# Reshaping a minibinder against ribosomal protein bL21

The surface this binder covers on large ribosomal subunit protein bL21 is made of several β-strands and an adjoining loop. It mixes exposed hydrophobic side chains with polar and charged ones, and the 90-residue minibinder meets it with strands of its own.

Target sequence: MSYAIVQISGKQYKVSEGDKITVARLEAEEGETVKITDVLLASNGTDVKIGEPLVAGAEVSIRITEHNRAPKIRVAKFKSKSKYRKVNGHKQLQTLVEVIKIKA

Starting binder: SEERAREFARILKREFAKLGIKLVHVEFLDEVDEEIIKRFLEEFRRRGEKLGYQEVIIKANGKIYRVSFVLVPDANGRPEIYIKIRKVPQ

The two are predicted to dock like this:
Amino acid sequence: MSYAIVQISGKQYKVSEGDKITVARLEAEEGETVKITDVLLASNGTDVKIGEPLVAGAEVSIRITEHNRAPKIRVAKFKSKSKYRKVNGHKQLQTLVEVIKIKA
Amino acid sequence: SEERAREFARILKREFAKLGIKLVHVEFLDEVDEEIIKRFLEEFRRRGEKLGYQEVIIKANGKIYRVSFVLVPDANGRPEIYIKIRKVPQ
Repeated sequence: MSYAIVQISGKQYKVSEGDKITVARLEAEEGETVKITDVLLASNGTDVKIGEPLVAGAEVSIRITEHNRAPKIRVAKFKSKSKYRKVNGHKQLQTLVEVIKIKA
Repeated sequence: SEERAREFARILKREFAKLGIKLVHVEFLDEVDEEIIKRFLEEFRRRGEKLGYQEVIIKANGKIYRVSFVLVPDANGRPEIYIKIRKVPQ
């Protein structure tokens, strides 16, 4: 079973063909296919290629399914002189993708 | 030799398991000895667990080795490690 470890926007993802995963927001349009060449590791299920740092000639094709917002992350800040506790919500932009092909 | 490589792989698997890390793959491109393995483990522990690709240079017995490794969570968030060790050309 083929898989790869790719780096997208500073984060690493272990992916297999057909996976639907959520990654950090990508610039590409919904429905667009993007080729990821930042491949740290690729495997056909038996043989593993480890990059130094990237696996030459490897790529992972993904299709952009949709752009979404993650649930809000609460940030609590306390003021020593205040009775109030304010909770700030932060949106994290995300992109849902489908892994189409892994070229090892 | 293959037998020595298997022994070192077992040692690495055991030591990473103590840290809660699953050794998925280790590849020895050049012959290594116990000192290289020991020093790599010491350096790994010193640097802490960082995700992604990492590289360390290990010197022992007049030889220089590069250890390239990738630390990544599996589907359950448990860390896995993939390791490649080679001698550095002079």

All structures and outcomes here are model predictions, so experiments could tell a different story. Each variant is built on and compared with the reference, the best design up to that point. Substitutions are always in the binder, and the residues they contact belong to the target.

## 1. R86A

The binder's R86, on its fourth strand, lies against the target's loop residue E52 and forms a salt bridge with it. With alanine in its place, predicted binding is weaker.

A86 makes no lasting contact. Elsewhere, the binder's R66 loses its own salt bridge to E52 and Y82 leaves I50, while S68 gains a hydrogen bond to E52 and V70 reaches L40. The cost may come from this wider rearrangement more than from the missing arginine itself.

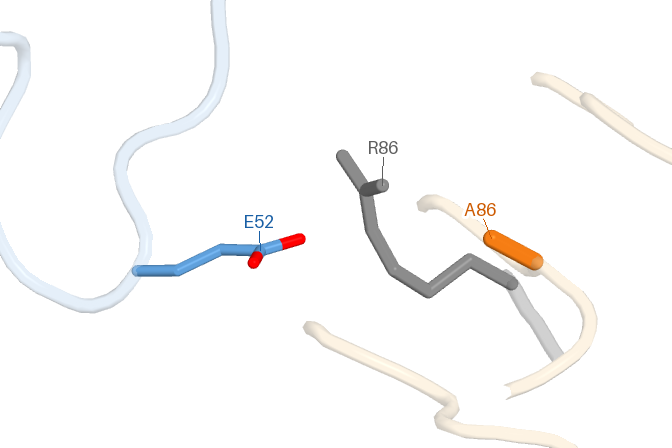
R86A beside the target's E52, with the old side chain in gray, the new one in orange and target residues in blue. Only one of the repeated predictions is pictured each time, with dashes for its possible hydrogen bonds; the description keeps to bonds found in a majority of the models.

## 2. R86P

Proline now replaces the same arginine, the one paired with E52 in the starting design. Predicted binding is much weaker.

P86 has no steady hold on the target, and the binder's Y82 again loses I50. Proline lacks a backbone NH and restricts backbone angles, so distortion of the strand could explain why it fares worse than alanine.

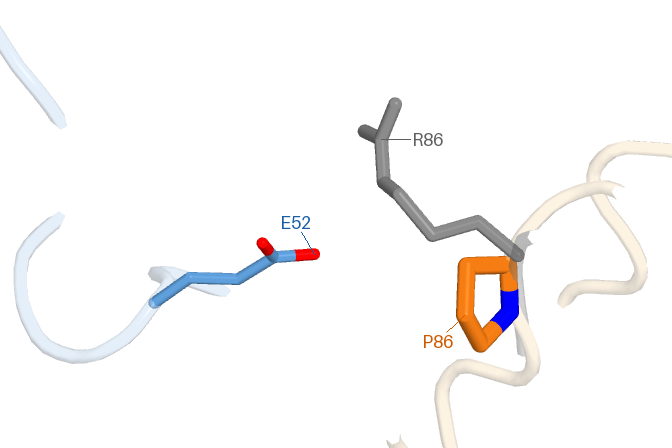
R86P and the target's E52.

## 3. R66G

R66, on the binder's third strand, also forms a salt bridge with E52. Changing it to glycine makes predicted binding far weaker.

G66 offers the target nothing, although the binder's V70 picks up L40. Glycine removes all polar reach toward E52 from this position and may also loosen the strand. This variant cannot separate the two effects.

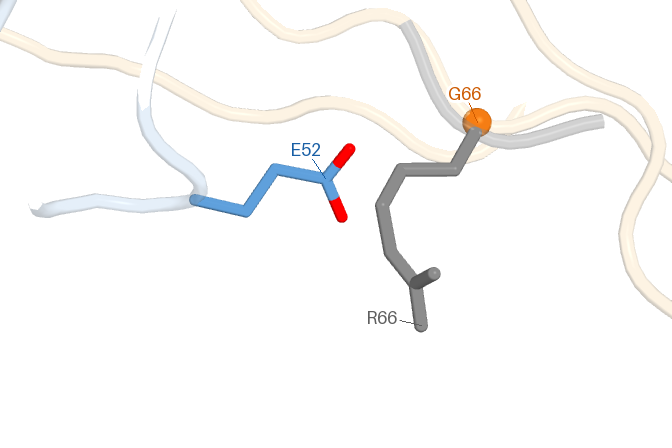
R66G with the target's E52.

## 4. E27Q

E27 sits on the binder's first strand and only grazes the target's V48. Glutamine here gives stronger predicted binding, and E27Q joins the reference.

Q27 forms a hydrogen bond with the backbone of V48. The binder's V70 also gains L40, while Y82 gives up I50. Glutamine has nearly the shape of glutamate, but it is neutral and can donate hydrogen bonds, which probably suits an exposed stretch of target backbone better.

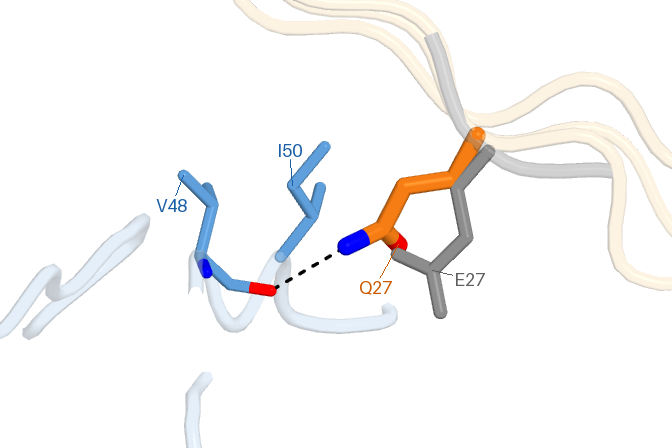
E27Q near the target's V48 and I50.

## 5. H25F

Nearby on the first strand, H25 rests on V48. When it becomes phenylalanine, predicted binding is weaker.

F25 touches both V48 and I50, but the binder's Q27 loses its hydrogen bond to the V48 backbone. The larger, nonpolar ring may crowd its neighbor, buying hydrophobic contact at the expense of a well-placed polar one.

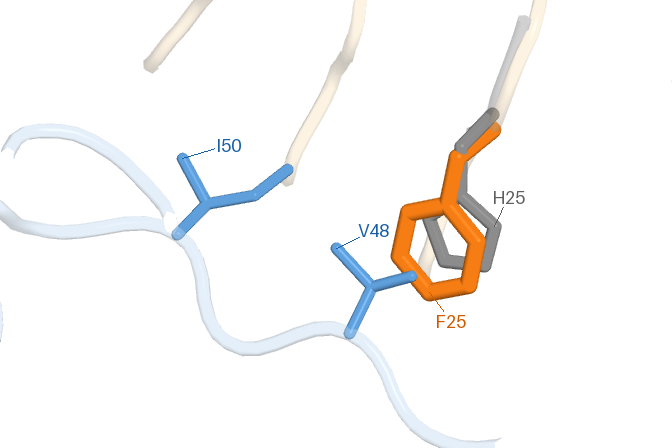
H25F with the target's V48 and I50.

## 6. K84Q + R86Q

Both positions lie on the binder's fourth strand, and both form salt bridges with E52. K84 also lies along I50 and E52 and hydrogen bonds to the I50 backbone. For the double glutamine variant, predicted binding is much weaker.

Q84 still touches I50 and makes a hydrogen bond to E52, while Q86 hardly reaches E52. The salt bridges from both positions are gone, as are the backbone bonds to I50 and, from Q27, to V48. Dismantling this network is a plausible cause, but the loss cannot be assigned to either substitution alone.

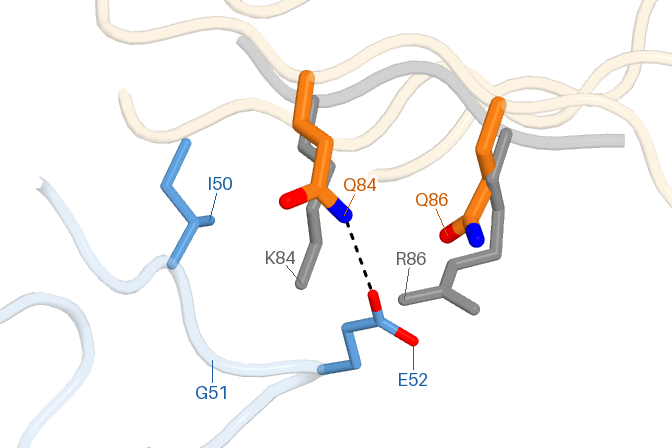
K84Q + R86Q beside the target's I50, G51 and E52.

## 7. Y82Q

The ring of Y82, on the fourth strand, covers the target's Y3, I5 and L41, and the residue also hydrogen bonds to K14. Predicted binding is far weaker with glutamine.

Q82 keeps L41 and forms a hydrogen bond to Y3, but no longer engages I5 or K14. Other binder residues shift too: V70 trades L40 for L41, and Y53 leaves E52 while its backbone bonds to Q12. A slim polar side chain seems a poor substitute for a broad ring on this hydrophobic patch.

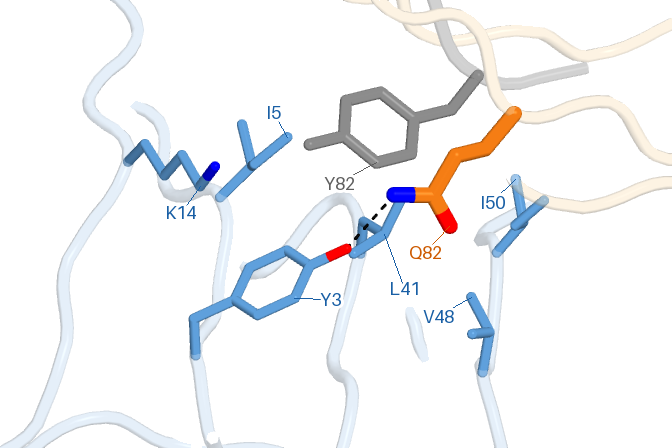
Y82Q among the target's Y3, I5, K14 and L41.

## 8. L51I

L51, in a binder loop, just brushes the target's Q12. Swapping it for isoleucine leaves predicted binding about the same, and the reference keeps leucine.

I51 is equally marginal against Q12. With so little contact, the position of a side-chain branch probably matters little.

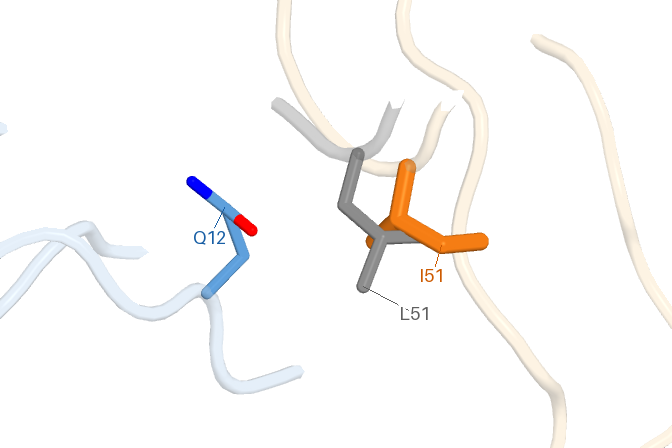
L51I and the target's Q12.

## 9. A75K

A75 belongs to another binder loop and has no steady contact with the target. With lysine there, predicted binding is stronger, so A75K is carried forward alongside E27Q.

K75 makes no lasting contact either. The only addition is that the binder's R66 now lies against E52. An indirect effect through charge or loop shape is possible, but the contacts do not really explain the gain.

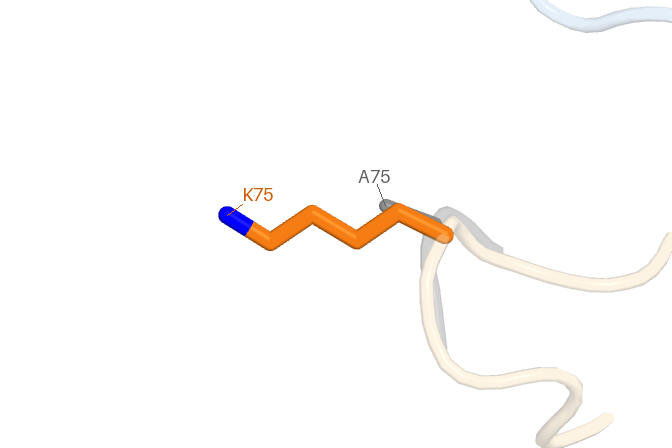
A75K, with no target residue close enough to be drawn.

## 10. R86G

In the updated reference, R86 still leans on E52 and forms its salt bridge. Glycine at this position leaves predicted binding essentially unchanged, and the reference retains arginine.

G86 loses the contact with E52, but no other contacts are lost with it. This suggests that the R86 salt bridge is dispensable while the rest of the interface holds. Alanine and proline each disturbed other contacts, though they were tried on an earlier design, so the comparison is imperfect.

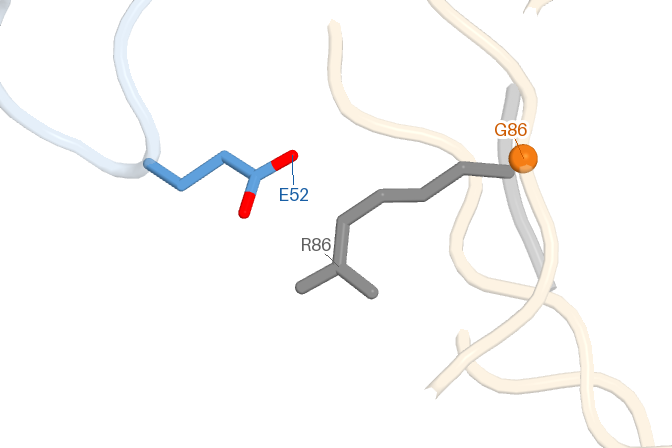
R86G next to the target's E52.

## 11. K84F

Here phenylalanine replaces K84, which lies along I50 and E52, bonds to the I50 backbone and pairs with the charge of E52. The result is much weaker predicted binding.

F84 rests on V48 and I50, and the binder's Y53 and V70 also gain I50, with Y53 reaching G51 as well. However, the polar bonds of position 84 vanish, Q27 loses its backbone bond, and R66 no longer lies against E52. Extra hydrophobic contact apparently cannot replace lysine's combination of a nonpolar stem and a charged, hydrogen-donating tip.

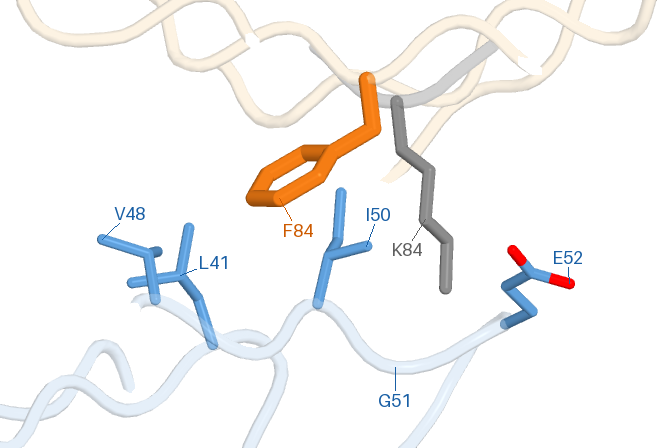
K84F with the target's V48, I50, G51 and E52.

## 12. V70I + P73K

Both positions are on the binder's third strand. V70 sits on I5 and L40, whereas P73 has no steady target contact. Together the substitutions make predicted binding stronger, and both enter the reference.

I70 keeps I5 and L40 and adds L41, while K73 stays clear of the target. Isoleucine's extra carbon may fill the hydrophobic patch better, and removing proline may help the strand. Neither is tested alone, so the credit belongs to the pair.

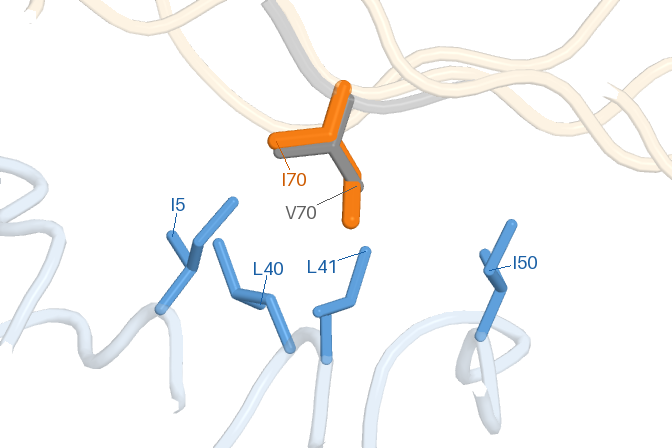
V70I against the target's I5, L40 and L41.

## 13. Q27R + K84H

This variant changes both residues that bond to the target's backbone: Q27 at V48, and K84 at I50, where it also engages E52. Predicted binding comes out far weaker.

R27 preserves the V48 bond and adds a salt bridge with D47. H84 merely touches I50, without the backbone bond or the E52 salt bridge, and the binder's R86 stops lying against E52. Given K84F, the loss of lysine is the likelier culprit, although the arginine's own effect remains unknown.

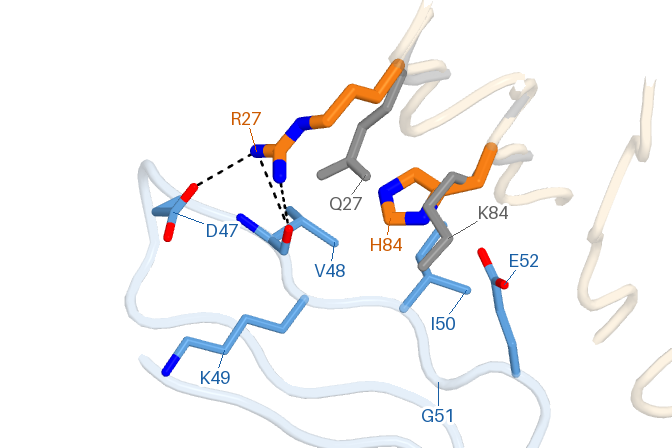
Q27R + K84H along the target's D47, V48, I50 and E52.

## 14. R66Q

The third-strand R66, with its salt bridge to E52, becomes glutamine. Predicted binding holds about level, and arginine stays in the reference.

Q66 reaches E52 with a hydrogen bond. Set beside R66G, this suggests that the position needs no positive charge: a long polar side chain is enough, whether it serves by touching E52 or by supporting the strand.

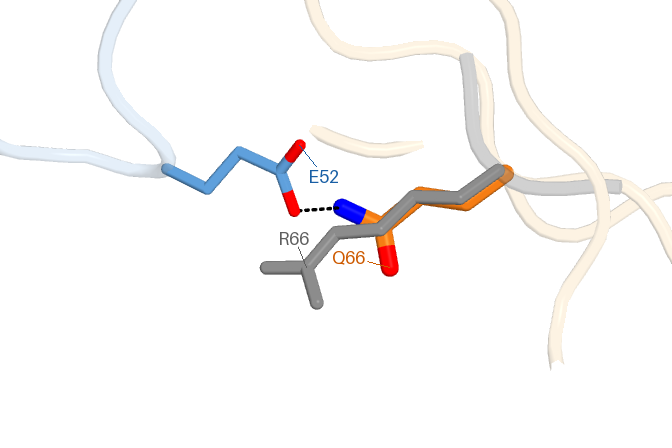
R66Q and the target's E52.

## 15. L51K

Lysine takes the place of L51, the loop residue that skims Q12. There is no real change in predicted binding, and the substitution is not kept.

K51 also only skims Q12, while the binder's Q27 gains contact with I50. Tolerance of a charge here fits a position on the exposed rim of the interface.

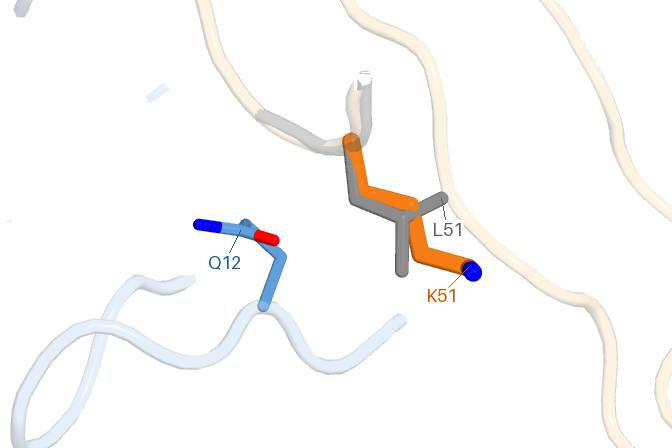
L51K near the target's Q12.

## 16. Y53D

Y53, on the binder's second strand, spreads across the target's L40, E52 and P53. Replacing it with aspartate makes predicted binding weaker.

D53 has no steady target contact, and a new touch between the binder's Q27 and I50 does not compensate. Aspartate is probably too short to cover this surface, and its negative charge may be unwelcome near E52.

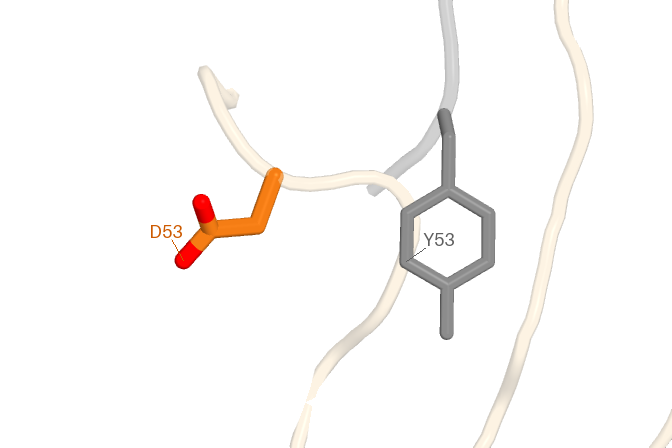
Y53D, with the old binder overlaid on the new pose and no target residue near enough to be drawn.

## 17. Y82W

Y82, which covers Y3, I5 and L41 and bonds to K14, is enlarged to tryptophan. Predicted binding is much the same as before, so tyrosine remains.

W82 covers the same residues, lies against K14 and makes its hydrogen bond to Y3 instead. The binder's Q27 also touches I50. Considering the glutamine result, a broad aromatic face seems to matter more here than any particular hydrogen bond.

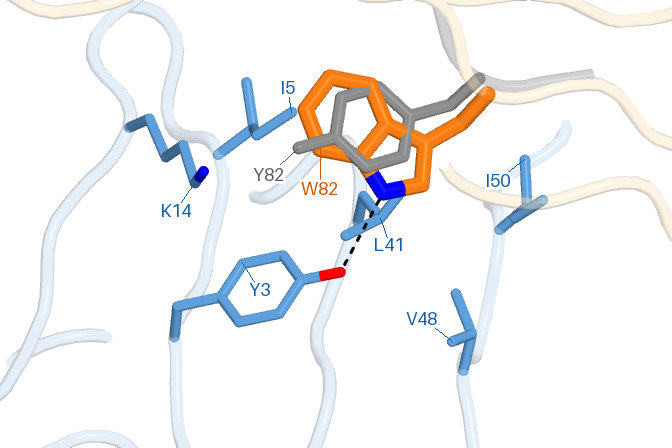
Y82W among the target's Y3, I5, K14 and L41.

## 18. I70F

I70 nestles against I5, L40 and L41. With phenylalanine here, predicted binding is far weaker.

F70 keeps L40 and reaches I50, but loses I5 and L41. The binder's Q27 also loses its backbone bond, and V72 comes away from Q12. Since valine and isoleucine both fit, the rigid ring is probably too bulky for this space and pushes the surfaces out of alignment.

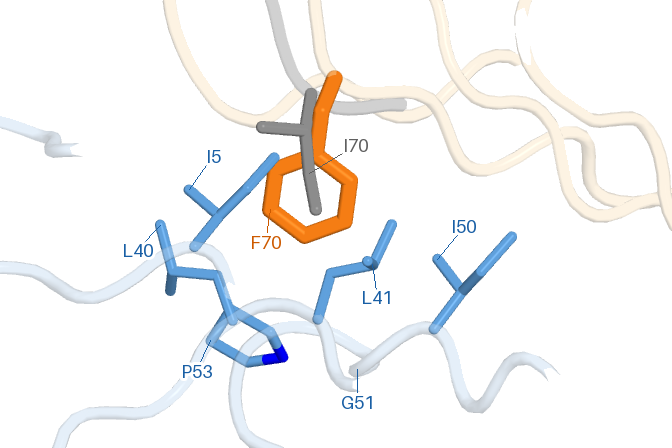
I70F with the target's I5, L40, L41 and I50.

## 19. H25N + L51F

H25 rests on V48, and L51 has only a glancing contact with Q12. Changing both leaves predicted binding about where it was, and neither substitution is adopted.

N25 still touches V48, and F51 stays marginal at Q12. The binder's Q27 gains I50 and, unlike with H25F, keeps its backbone bond, while R66 loses its salt bridge. Both substitutions appear tolerated, although opposing effects could be cancelling out.

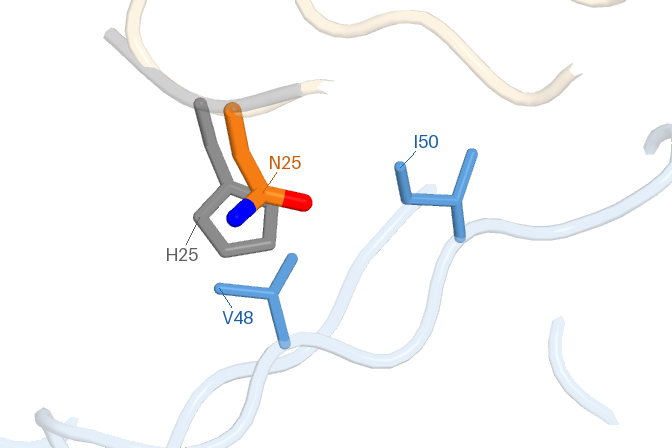
H25N beside the target's V48 and I50.

## The best design

The best design is variant 12, which carries E27Q + V70I + P73K + A75K. Its predicted binding is much stronger than that of the starting binder, and its interface is modelled with confidence.

Final binder: SEERAREFARILKREFAKLGIKLVHVQFLDEVDEEIIKRFLEEFRRRGEKLGYQEVIIKANGKIYRVSFILVKDKNGRPEIYIKIRKVPQ

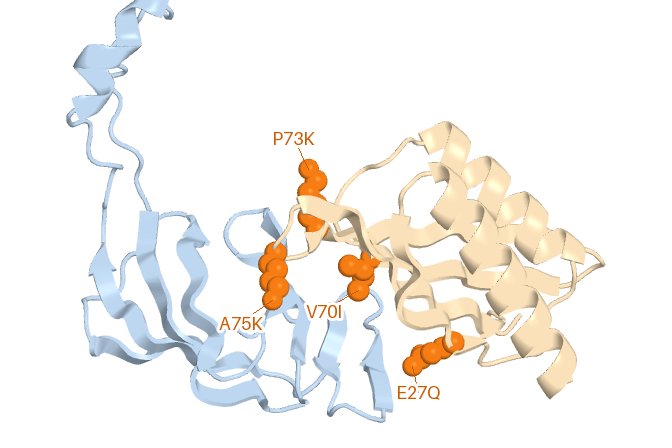
The whole final complex, with the target in pale blue, the binder in pale orange and the side chains that differ from the start as orange spheres.

## What bL21 wants from a binder

The predictions favor close coverage of the target's hydrophobic patch at Y3, I5, L40 and L41. That means a broad aromatic at binder position 82, either tyrosine or tryptophan, and a branched aliphatic at 70, with isoleucine in the best design. Y53 extends the coverage from L40 to the target's loop. V72 on I5 and Q12, and the salt bridge from E80 to K14, complete the modelled interface, though neither position is varied.

Along the target's V48 to E52, the predictions favor precise polar contacts. Glutamine at binder position 27 bonds to the V48 backbone, and lysine at 84 engages both the I50 backbone and E52. Every variant that replaces K84 has much weaker predicted binding. The other partners of E52 are more forgiving: position 66 accepts glutamine, and 86 accepts glycine in a later design, despite the earlier cost of alanine. Position 25 suits a modest polar side chain, and 51 tolerates varied chemistry. Lysines at 73 and 75 accompany predicted gains without steady target contact.

The substitutions to avoid, by these predictions, are phenylalanine at 25, 70 or 84, glutamine at 82, aspartate at 53, glycine at 66 and proline at 86. On this surface, added hydrophobic contact is not predicted to pay when the hydrogen bonds to the target's backbone are lost along the way.